# Minibinder variants against a xanthine dehydrogenase accessory factor

Target, a xanthine dehydrogenase accessory factor from Gemmatimonadota: MNEDLAVFTAAEQAAREGRQTVLATIVRCKGSTPRGMGSKMLVDPERGLTGTVGGGCGEAEVIEAAAEVIRTGEPRLLRINLTEDLFSWSPAVCGGVFDVFLERV

Starting minibinder, 65 residues: NIRVEIKAEKIREDGFNKLNLVATVFEDGNKVVEVVATLPLLPGQEDMGEIIARRFKESVEEHLQ

This is the structural model for those sequences.
Amino acid sequence: MNEDLAVFTAAEQAAREGRQTVLATIVRCKGSTPRGMGSKMLVDPERGLTGTVGGGCGEAEVIEAAAEVIRTGEPRLLRINLTEDLFSWSPAVCGGVFDVFLERV
Amino acid sequence: NIRVEIKAEKIREDGFNKLNLVATVFEDGNKVVEVVATLPLLPGQEDMGEIIARRFKESVEEHLQ
């Protein structure tokens, strides 16, 4: 199954039901990131998450920013920098930088 | 001096209308970065390609300020 298909289908479903959601897309990455360019995550305040952009790394920041995007309707581009965490708690080391585009859909 | 160019292409794939976006960032006339996205155009958004492309471009511009 195309991983984008699950995310796009969830976005279409939410729109048909009159819910506002946020689509997060990795649009640039540098270094060792858990996910590559084009990875997508849908943030649905009522239903939760579909997909992933970081396999846990940096996702809390994306989710927090998504709440703002839903409130304002203004898209955002976030830079998630994992290289500054010298004492990472995660066994899956997240050492890269990625840019995430957030849009209300 | 930072300048951003946007290219947008509407495609249909896997039963969805999609918008392929490439934002190219120039610094002092030199290409330094490409930012790429493929975004959905959901039902009711079929004519929103230009608006979405402009908002994407603006987001890239704001990120680099």

All structures and effects on binding reported here were computed, not measured.

The binder's third strand ran along the target, with backbone hydrogen bonds from V36 to target V27 and from T38 to target K40. The binder's helix lay over target P75 and a sheet surface including V27, L77, R79, D99 and F101. Its second strand and the loop after its third met a target helix bearing L5, F8, T9, A11 and E12. All mutations were in the binder, and each variant was built on the running best and compared with it.

## 1. F16→L and H63→V

F16, on the second strand, rested against target L5, F8, T9 and E12. H63, on the helix, touched target L77 and hydrogen-bonded to R79 and D99. The calculation disfavored the variant, and the starting design stayed. No reliable pose emerged; either smaller side chain may have left its patch poorly covered.

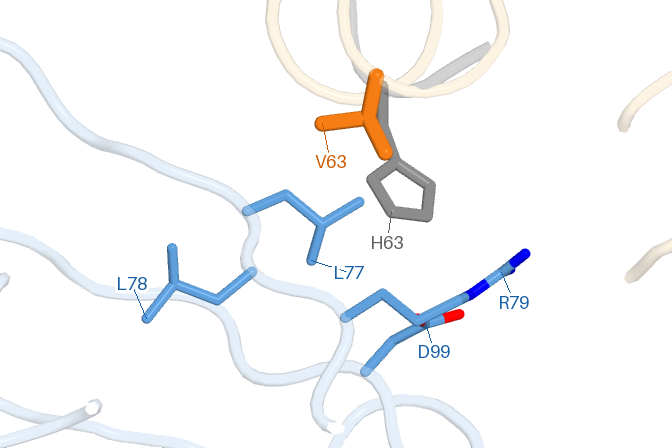
H63→V laid onto the earlier pose, with the old side chain gray, the new one orange, and target L77, L78, R79 and D99 blue. The close-ups each come from a single predicted structure, whose polar contacts are dashed; the text follows the consensus of the predictions, so the two can differ.

## 2. I52→K

I52, on the helix, only grazed target E103. The modelled interface improved greatly, and this variant became the running best. K52 formed a salt bridge with E103. The gain probably came from giving that carboxylate a flexible, positive partner in place of a hydrocarbon.

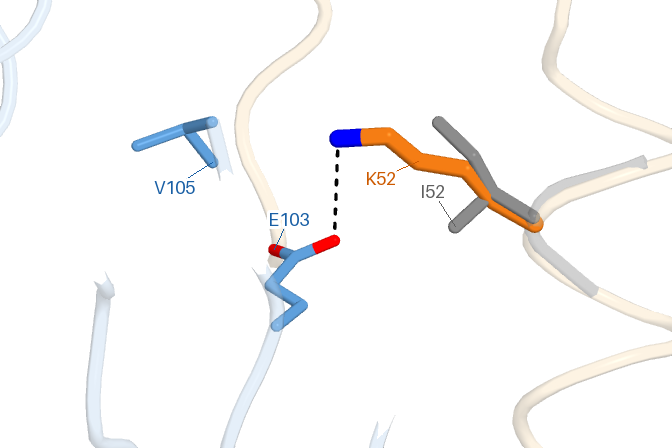
I52→K beside target E103 and V105.

## 3. F56→I

The ring of F56, also on the helix, lay against target V27 and F101. By the model, the variant was far less likely to bind, and F56 stayed. I56 kept F101 but lost V27. Binder S59 gained a hydrogen bond to the target L77 backbone, while several other contacts disappeared. Isoleucine seemed too small to span the hydrophobic patch.

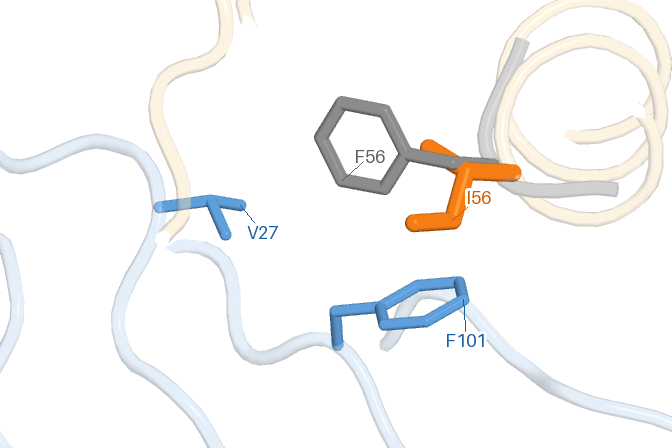
F56→I with target V27 and F101.

## 4. V35→M and L42→R

V35, on the third strand, touched target V27, and L42, in the following loop, touched target A11 and E12. The modelled interface was essentially unchanged, and neither mutation was kept. M35 reached target R28 as well as V27, whereas R42 merely brushed target A15 and V105. A gain on the strand may have offset a loss in the loop, or both may have mattered little.

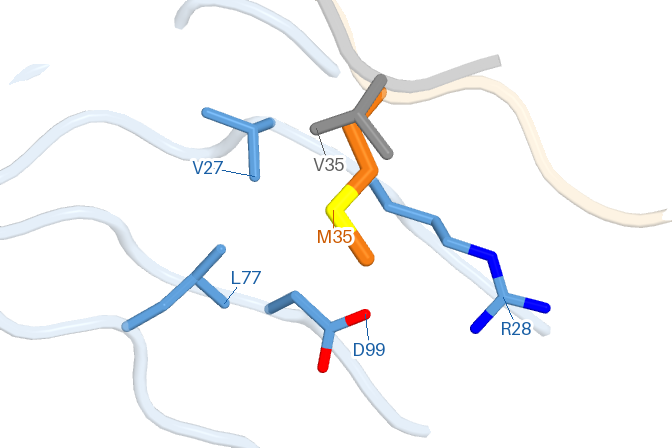
V35→M among target V27, R28, L77 and D99.

## 5. A37→R and L42→D

A37, on the third strand, made glancing contact with target T25 and V27, while L42 leaned on target A11 and E12. The pair was strongly disfavored by the calculation and was dropped. The binder could not be placed with confidence. Arginine may have crowded the paired strands, and aspartate may have been repelled by target E12.

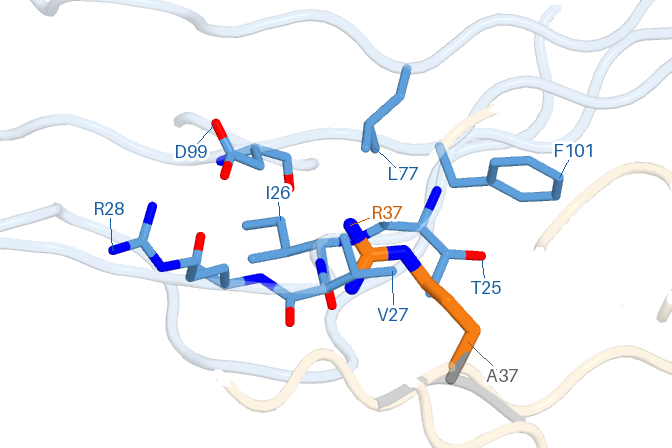
A37→R laid onto the earlier pose, near target T25, V27, L77 and F101.

## 6. V33→D and V35→E

On the third strand, V33 touched target R28 and V35 touched target V27. The model judged this variant more likely to bind, and both mutations were carried forward. D33 made a salt bridge with R28. E35 reached target V27, R28 and D99, close to the like charge of D99, and binder H63 lost its hold on that aspartate. The salt bridge and wider packing plausibly outweighed these costs.

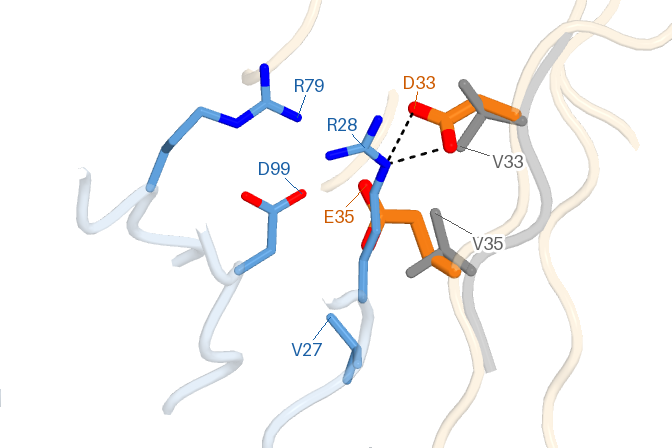
V33→D and V35→E with target V27, R28, R79 and D99.

## 7. K18→M and D33→T

K18, on the second strand, lay against target F8, and D33 was paired with target R28. The modelled interface deteriorated, leaving the running best as it was. M18 still touched F8, and T33 hydrogen-bonded to R28. Loss of the charge pair was the most visible explanation, although a cost from methionine could not be excluded.

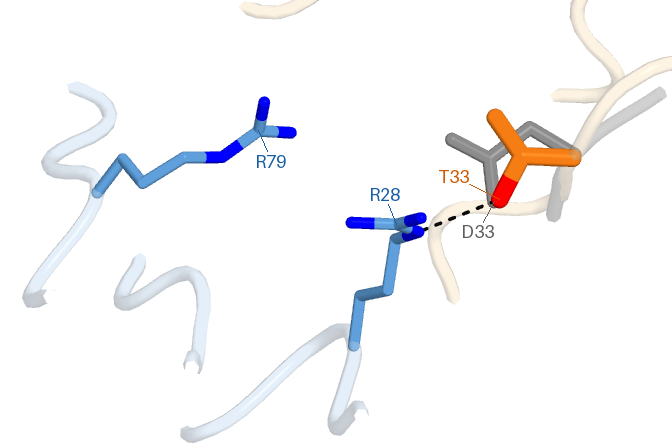
D33→T near target R28 and R79.

## 8. P40→V and L42→Y

P40, late in the third strand, nestled against target F8 and L23; L42 met target A11 and E12. The calculation strongly disfavored the combination, which was set aside. With no dependable pose, the cause stayed uncertain. Losing proline's backbone constraint or adding a bulky ring beside the target helix could each have spoiled the fit.

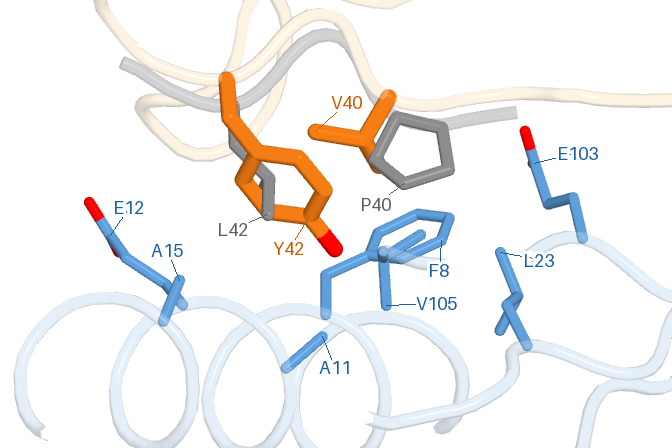
P40→V and L42→Y with target F8, A11, E12 and L23.

## 9. L39→E and R55→D

L39, on the third strand, contacted target F101 and E103. R55, on the helix, engaged a target loop, hydrogen-bonding to the G73 backbone, pairing with E74 and resting on P75. Binding became much less likely, by the model, and neither mutation survived. The pose was unresolved, but both new carboxylates would have faced target acids, E103 and E74, making repulsion a reasonable guess.

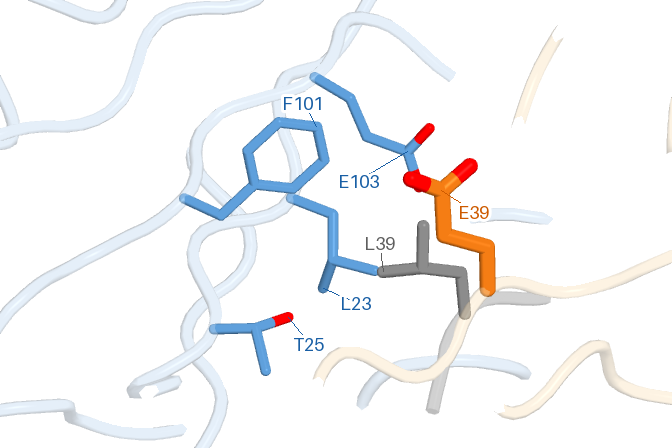
L39→E laid onto the earlier pose, beside target L23, T25, F101 and E103.

## 10. F56→V

F56 still bridged target V27 and F101 from the helix. With valine there, the modelled interface deteriorated sharply, and phenylalanine was retained. The model found no trustworthy placement. Together with the isoleucine variant, this suggested that short, β-branched side chains could not replace the ring; they also tend to suit helices poorly.

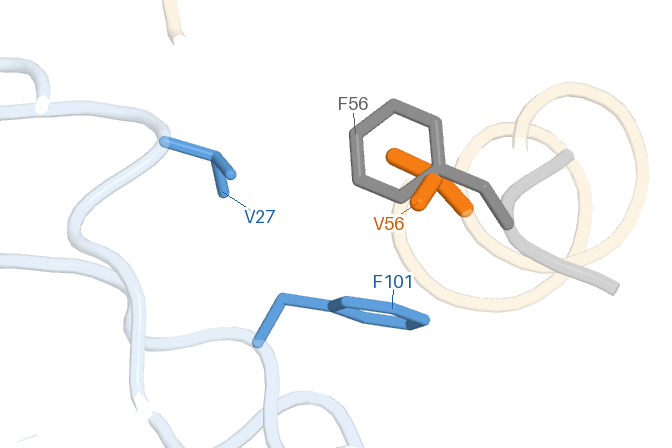
F56→V with target V27 and F101.

## 11. D33→Q and K52→Y

D33 on the strand and K52 on the helix formed salt bridges with target R28 and E103, respectively. The variant was heavily disfavored by the calculation, so both charges stayed. New contacts could not be assigned reliably. Neutralizing both charge pairs probably did the damage, in unknown proportions.

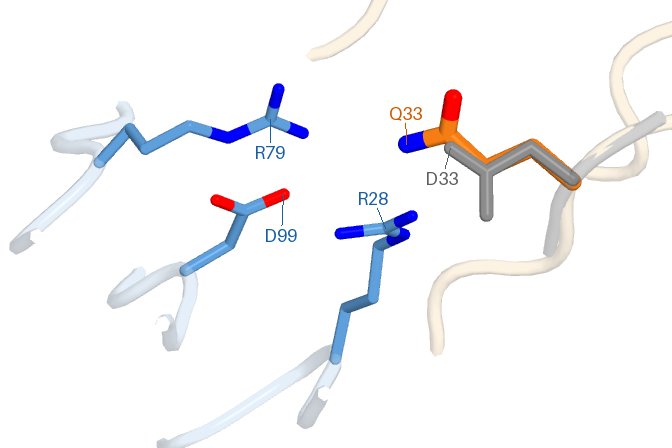
D33→Q laid onto the earlier pose, near target R28, R79 and D99.

## 12. L39→V and P40→M

These third-strand neighbors covered target F101 and E103 (L39) and target F8 and L23 (P40). The model rated the variant less likely to bind, and it was not kept. V39 touched L23 and E103 but no longer F101, while M40 reached target F8, A11 and V105. Contacts in the adjoining binder loop shifted too. The new packing apparently did not compensate for the lost F101 contact or proline's rigidity.

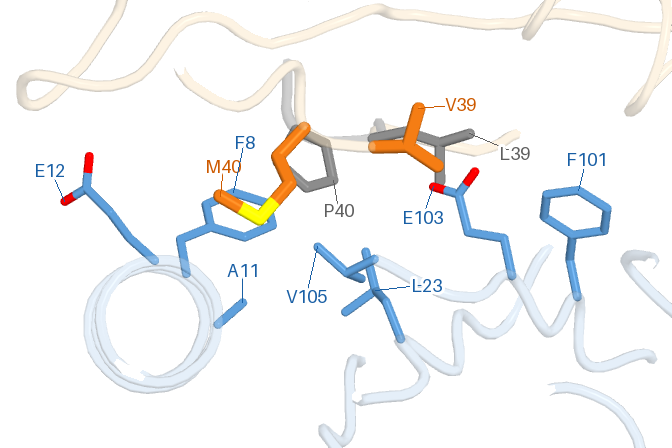
L39→V and P40→M among target F8, A11, L23, F101, E103 and V105.

## 13. R55→S and V60→F

From the helix, R55 held target G73, E74 and P75, while V60 scarcely reached target L77. A large deterioration of the modelled interface followed, and the running best stood. F60 lay against target R28 and L77, but S55 only skimmed target P75 and F101. Releasing the target loop was a likely cost, though the added ring may also have disturbed binder D33 and E35, whose contacts changed.

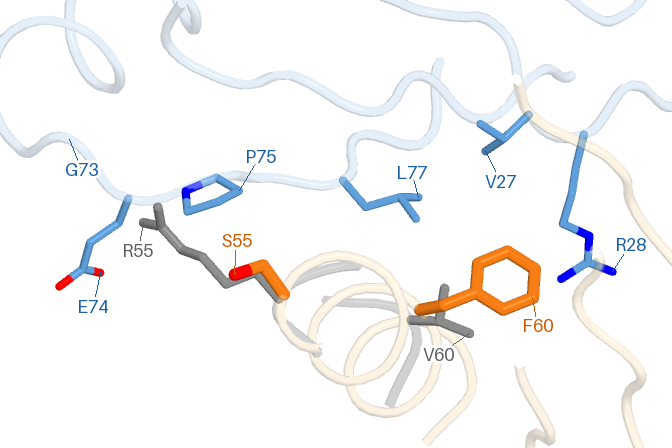
R55→S and V60→F with target R28, G73, E74, P75 and L77.

## 14. L42→R and R55→F

L42 sat against target A11 and E12, and R55 against the target loop from G73 to P75. This variant was far less likely to bind, by the model, and was discarded. It had no well-defined pose. Since R42 had been tolerated alongside M35, suspicion fell on F55, whose ring could supply neither arginine's salt bridge nor its hydrogen bond.

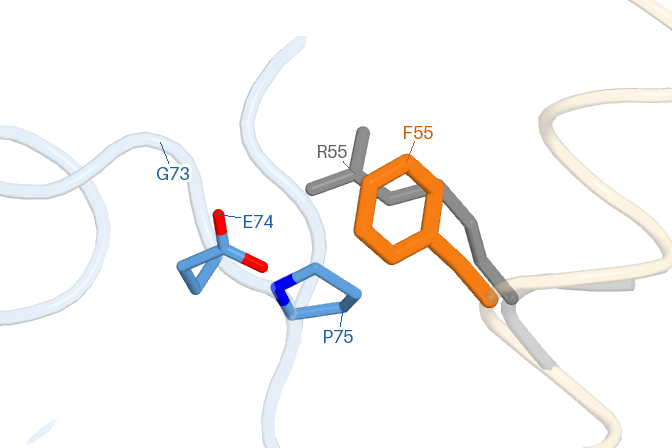
R55→F laid onto the earlier pose, beside target G73, E74 and P75.

## 15. F16→R and H63→L

F16 covered target L5, F8, T9 and E12. H63 touched target L77 and R79, hydrogen-bonding to the latter. The calculation favored the variant, making it the running best. R16 kept contact with F8, hydrogen-bonded to T9 and formed a salt bridge with E12. L63 lay against L77 and R79, and binder E35 gained a salt bridge to R79. New charge pairs at either site could have explained the gain, so neither mutation earned sole credit.

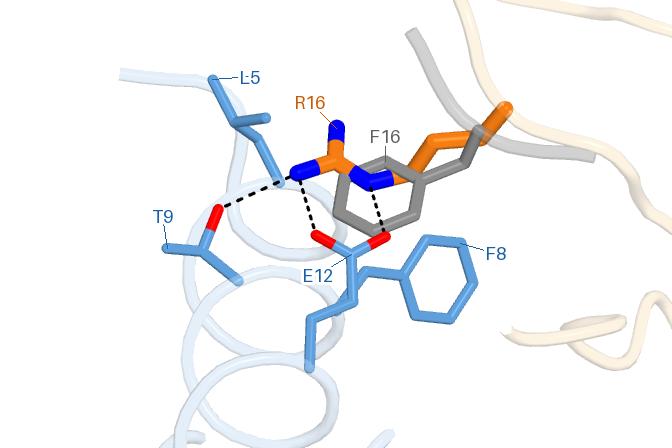
F16→R against target L5, F8, T9 and E12.

## 16. R16→F and E35→Y

R16 engaged target F8, T9 and E12. E35 touched target V27 and R28 and paired with R79, but remained close to the acidic D99. The modelled interface improved, and both mutations entered the running best. The restored F16 regained target L5, and binder L42 and P43 again met E12. Y35 rested on target R28, L77 and D99 and hydrogen-bonded to R79 and D99. A neutral hydroxyl, able to donate and accept, plausibly suited these opposite charges better than a carboxylate, although tyrosine was not tested alone.

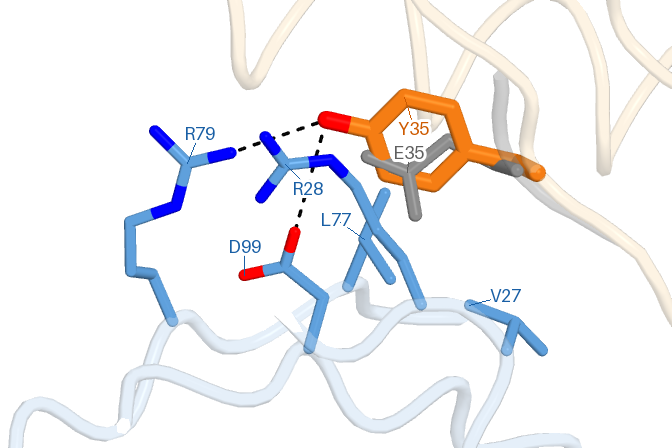
E35→Y among target V27, R28, L77, R79 and D99.

## 17. K18→M and F56→L

K18 flanked target F8, and F56 spanned target V27 and F101. The pair was disfavored by the calculation and left behind. M18 preserved the F8 contact, while L56 held only F101. Small packing gains elsewhere apparently failed to replace the ring's reach to V27. M18 had also appeared in variant 7, so it may have shared the cost.

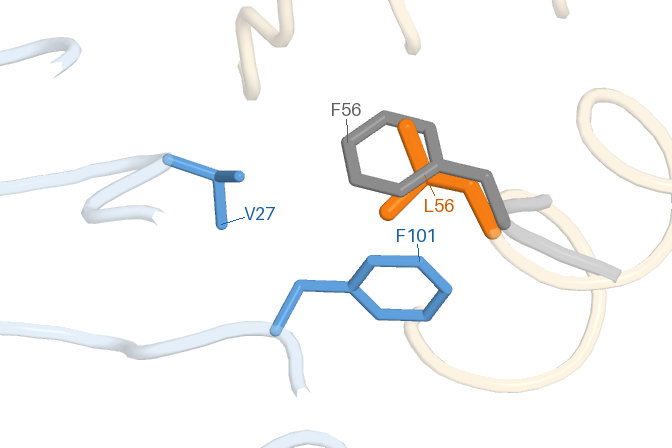
F56→L with target V27 and F101.

## 18. F16→G and P40→A

F16 lay along target L5, F8, T9 and E12, and P40 touched target F8 and L23. By the model, binding became less likely, and the running best was unchanged. G16 made no consistent target contact, and A40 kept only F8. Reduced hydrophobic cover around the target helix, perhaps with a looser backbone, was the probable cause.

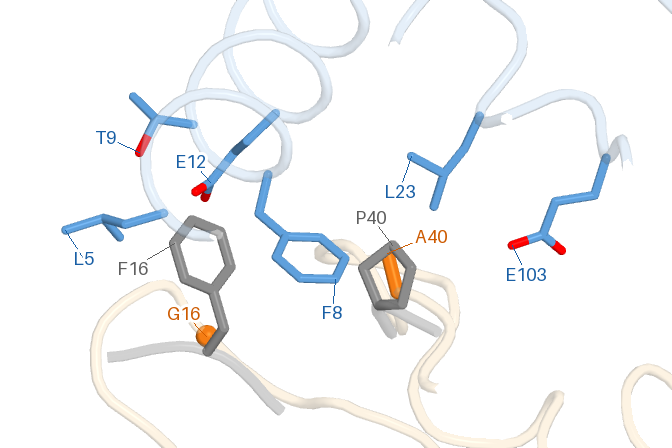
F16→G and P40→A with target L5, F8, T9, E12 and L23.

## 19. D33→L and Y35→A

D33 paired with target R28, while Y35 touched target R28 and L77 and hydrogen-bonded to R79 and D99. The modelled interface deteriorated, and neither mutation was adopted. L33 still touched R28, and A35 reached only target V27. Nonpolar contact alone seemed a poor substitute for the salt bridge, ring and hydrogen bonds.

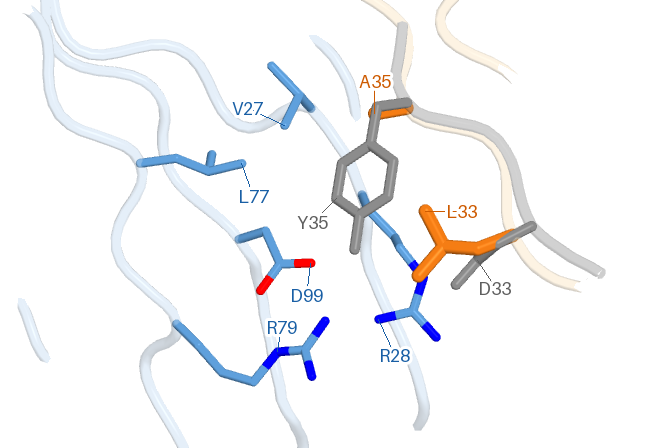
D33→L and Y35→A with target V27, R28, L77, R79 and D99.

## The best design and what the target favors

Variant 16 was the best of the series: NIRVEIKAEKIREDGFNKLNLVATVFEDGNKVDEYVATLPLLPGQEDMGEIKARRFKESVEELLQ

It differed from the start by V33→D, V35→Y, I52→K and H63→L. By the model, it was far more likely to bind than the start, and its interface was predicted with confidence.

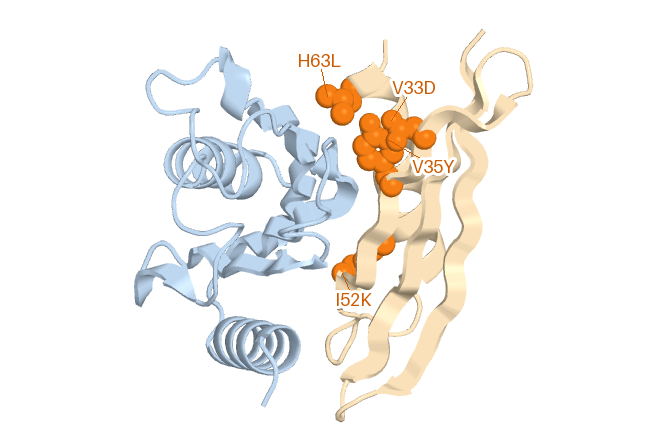
The whole final complex, with the target pale blue, the binder pale orange, and side chains that differ from the start as orange spheres.

The predictions favored a binder strand hydrogen-bonded through its backbone to target V27 and K40, flanked by hydrophobic packing. The clearest preference was for a large aromatic at binder position 56, spanning target V27 and F101, with binder L39 also covering F101. Binder F16, P40 and L42 covered the target helix, although arginine at 16 also appeared in a favored variant.

Around this center, the calculation favored complementary charges: lysine at binder position 52 for target E103, aspartate at 33 for target R28, and arginine at 55 by the target G73–P75 loop. Only the lysine was tested alone, and R55 retained just its P75 contact in the final model. Near target L77, R79 and D99, the preferred combination had tyrosine at binder position 35 and leucine at 63.

The predictions argued against smaller aliphatic side chains at binder position 56. On the less certain evidence of paired mutations, they also argued against removing the complementary charges, replacing P40, putting a long charged side chain at 37, or placing acids at 39, 42 or 55, near the target's own glutamates.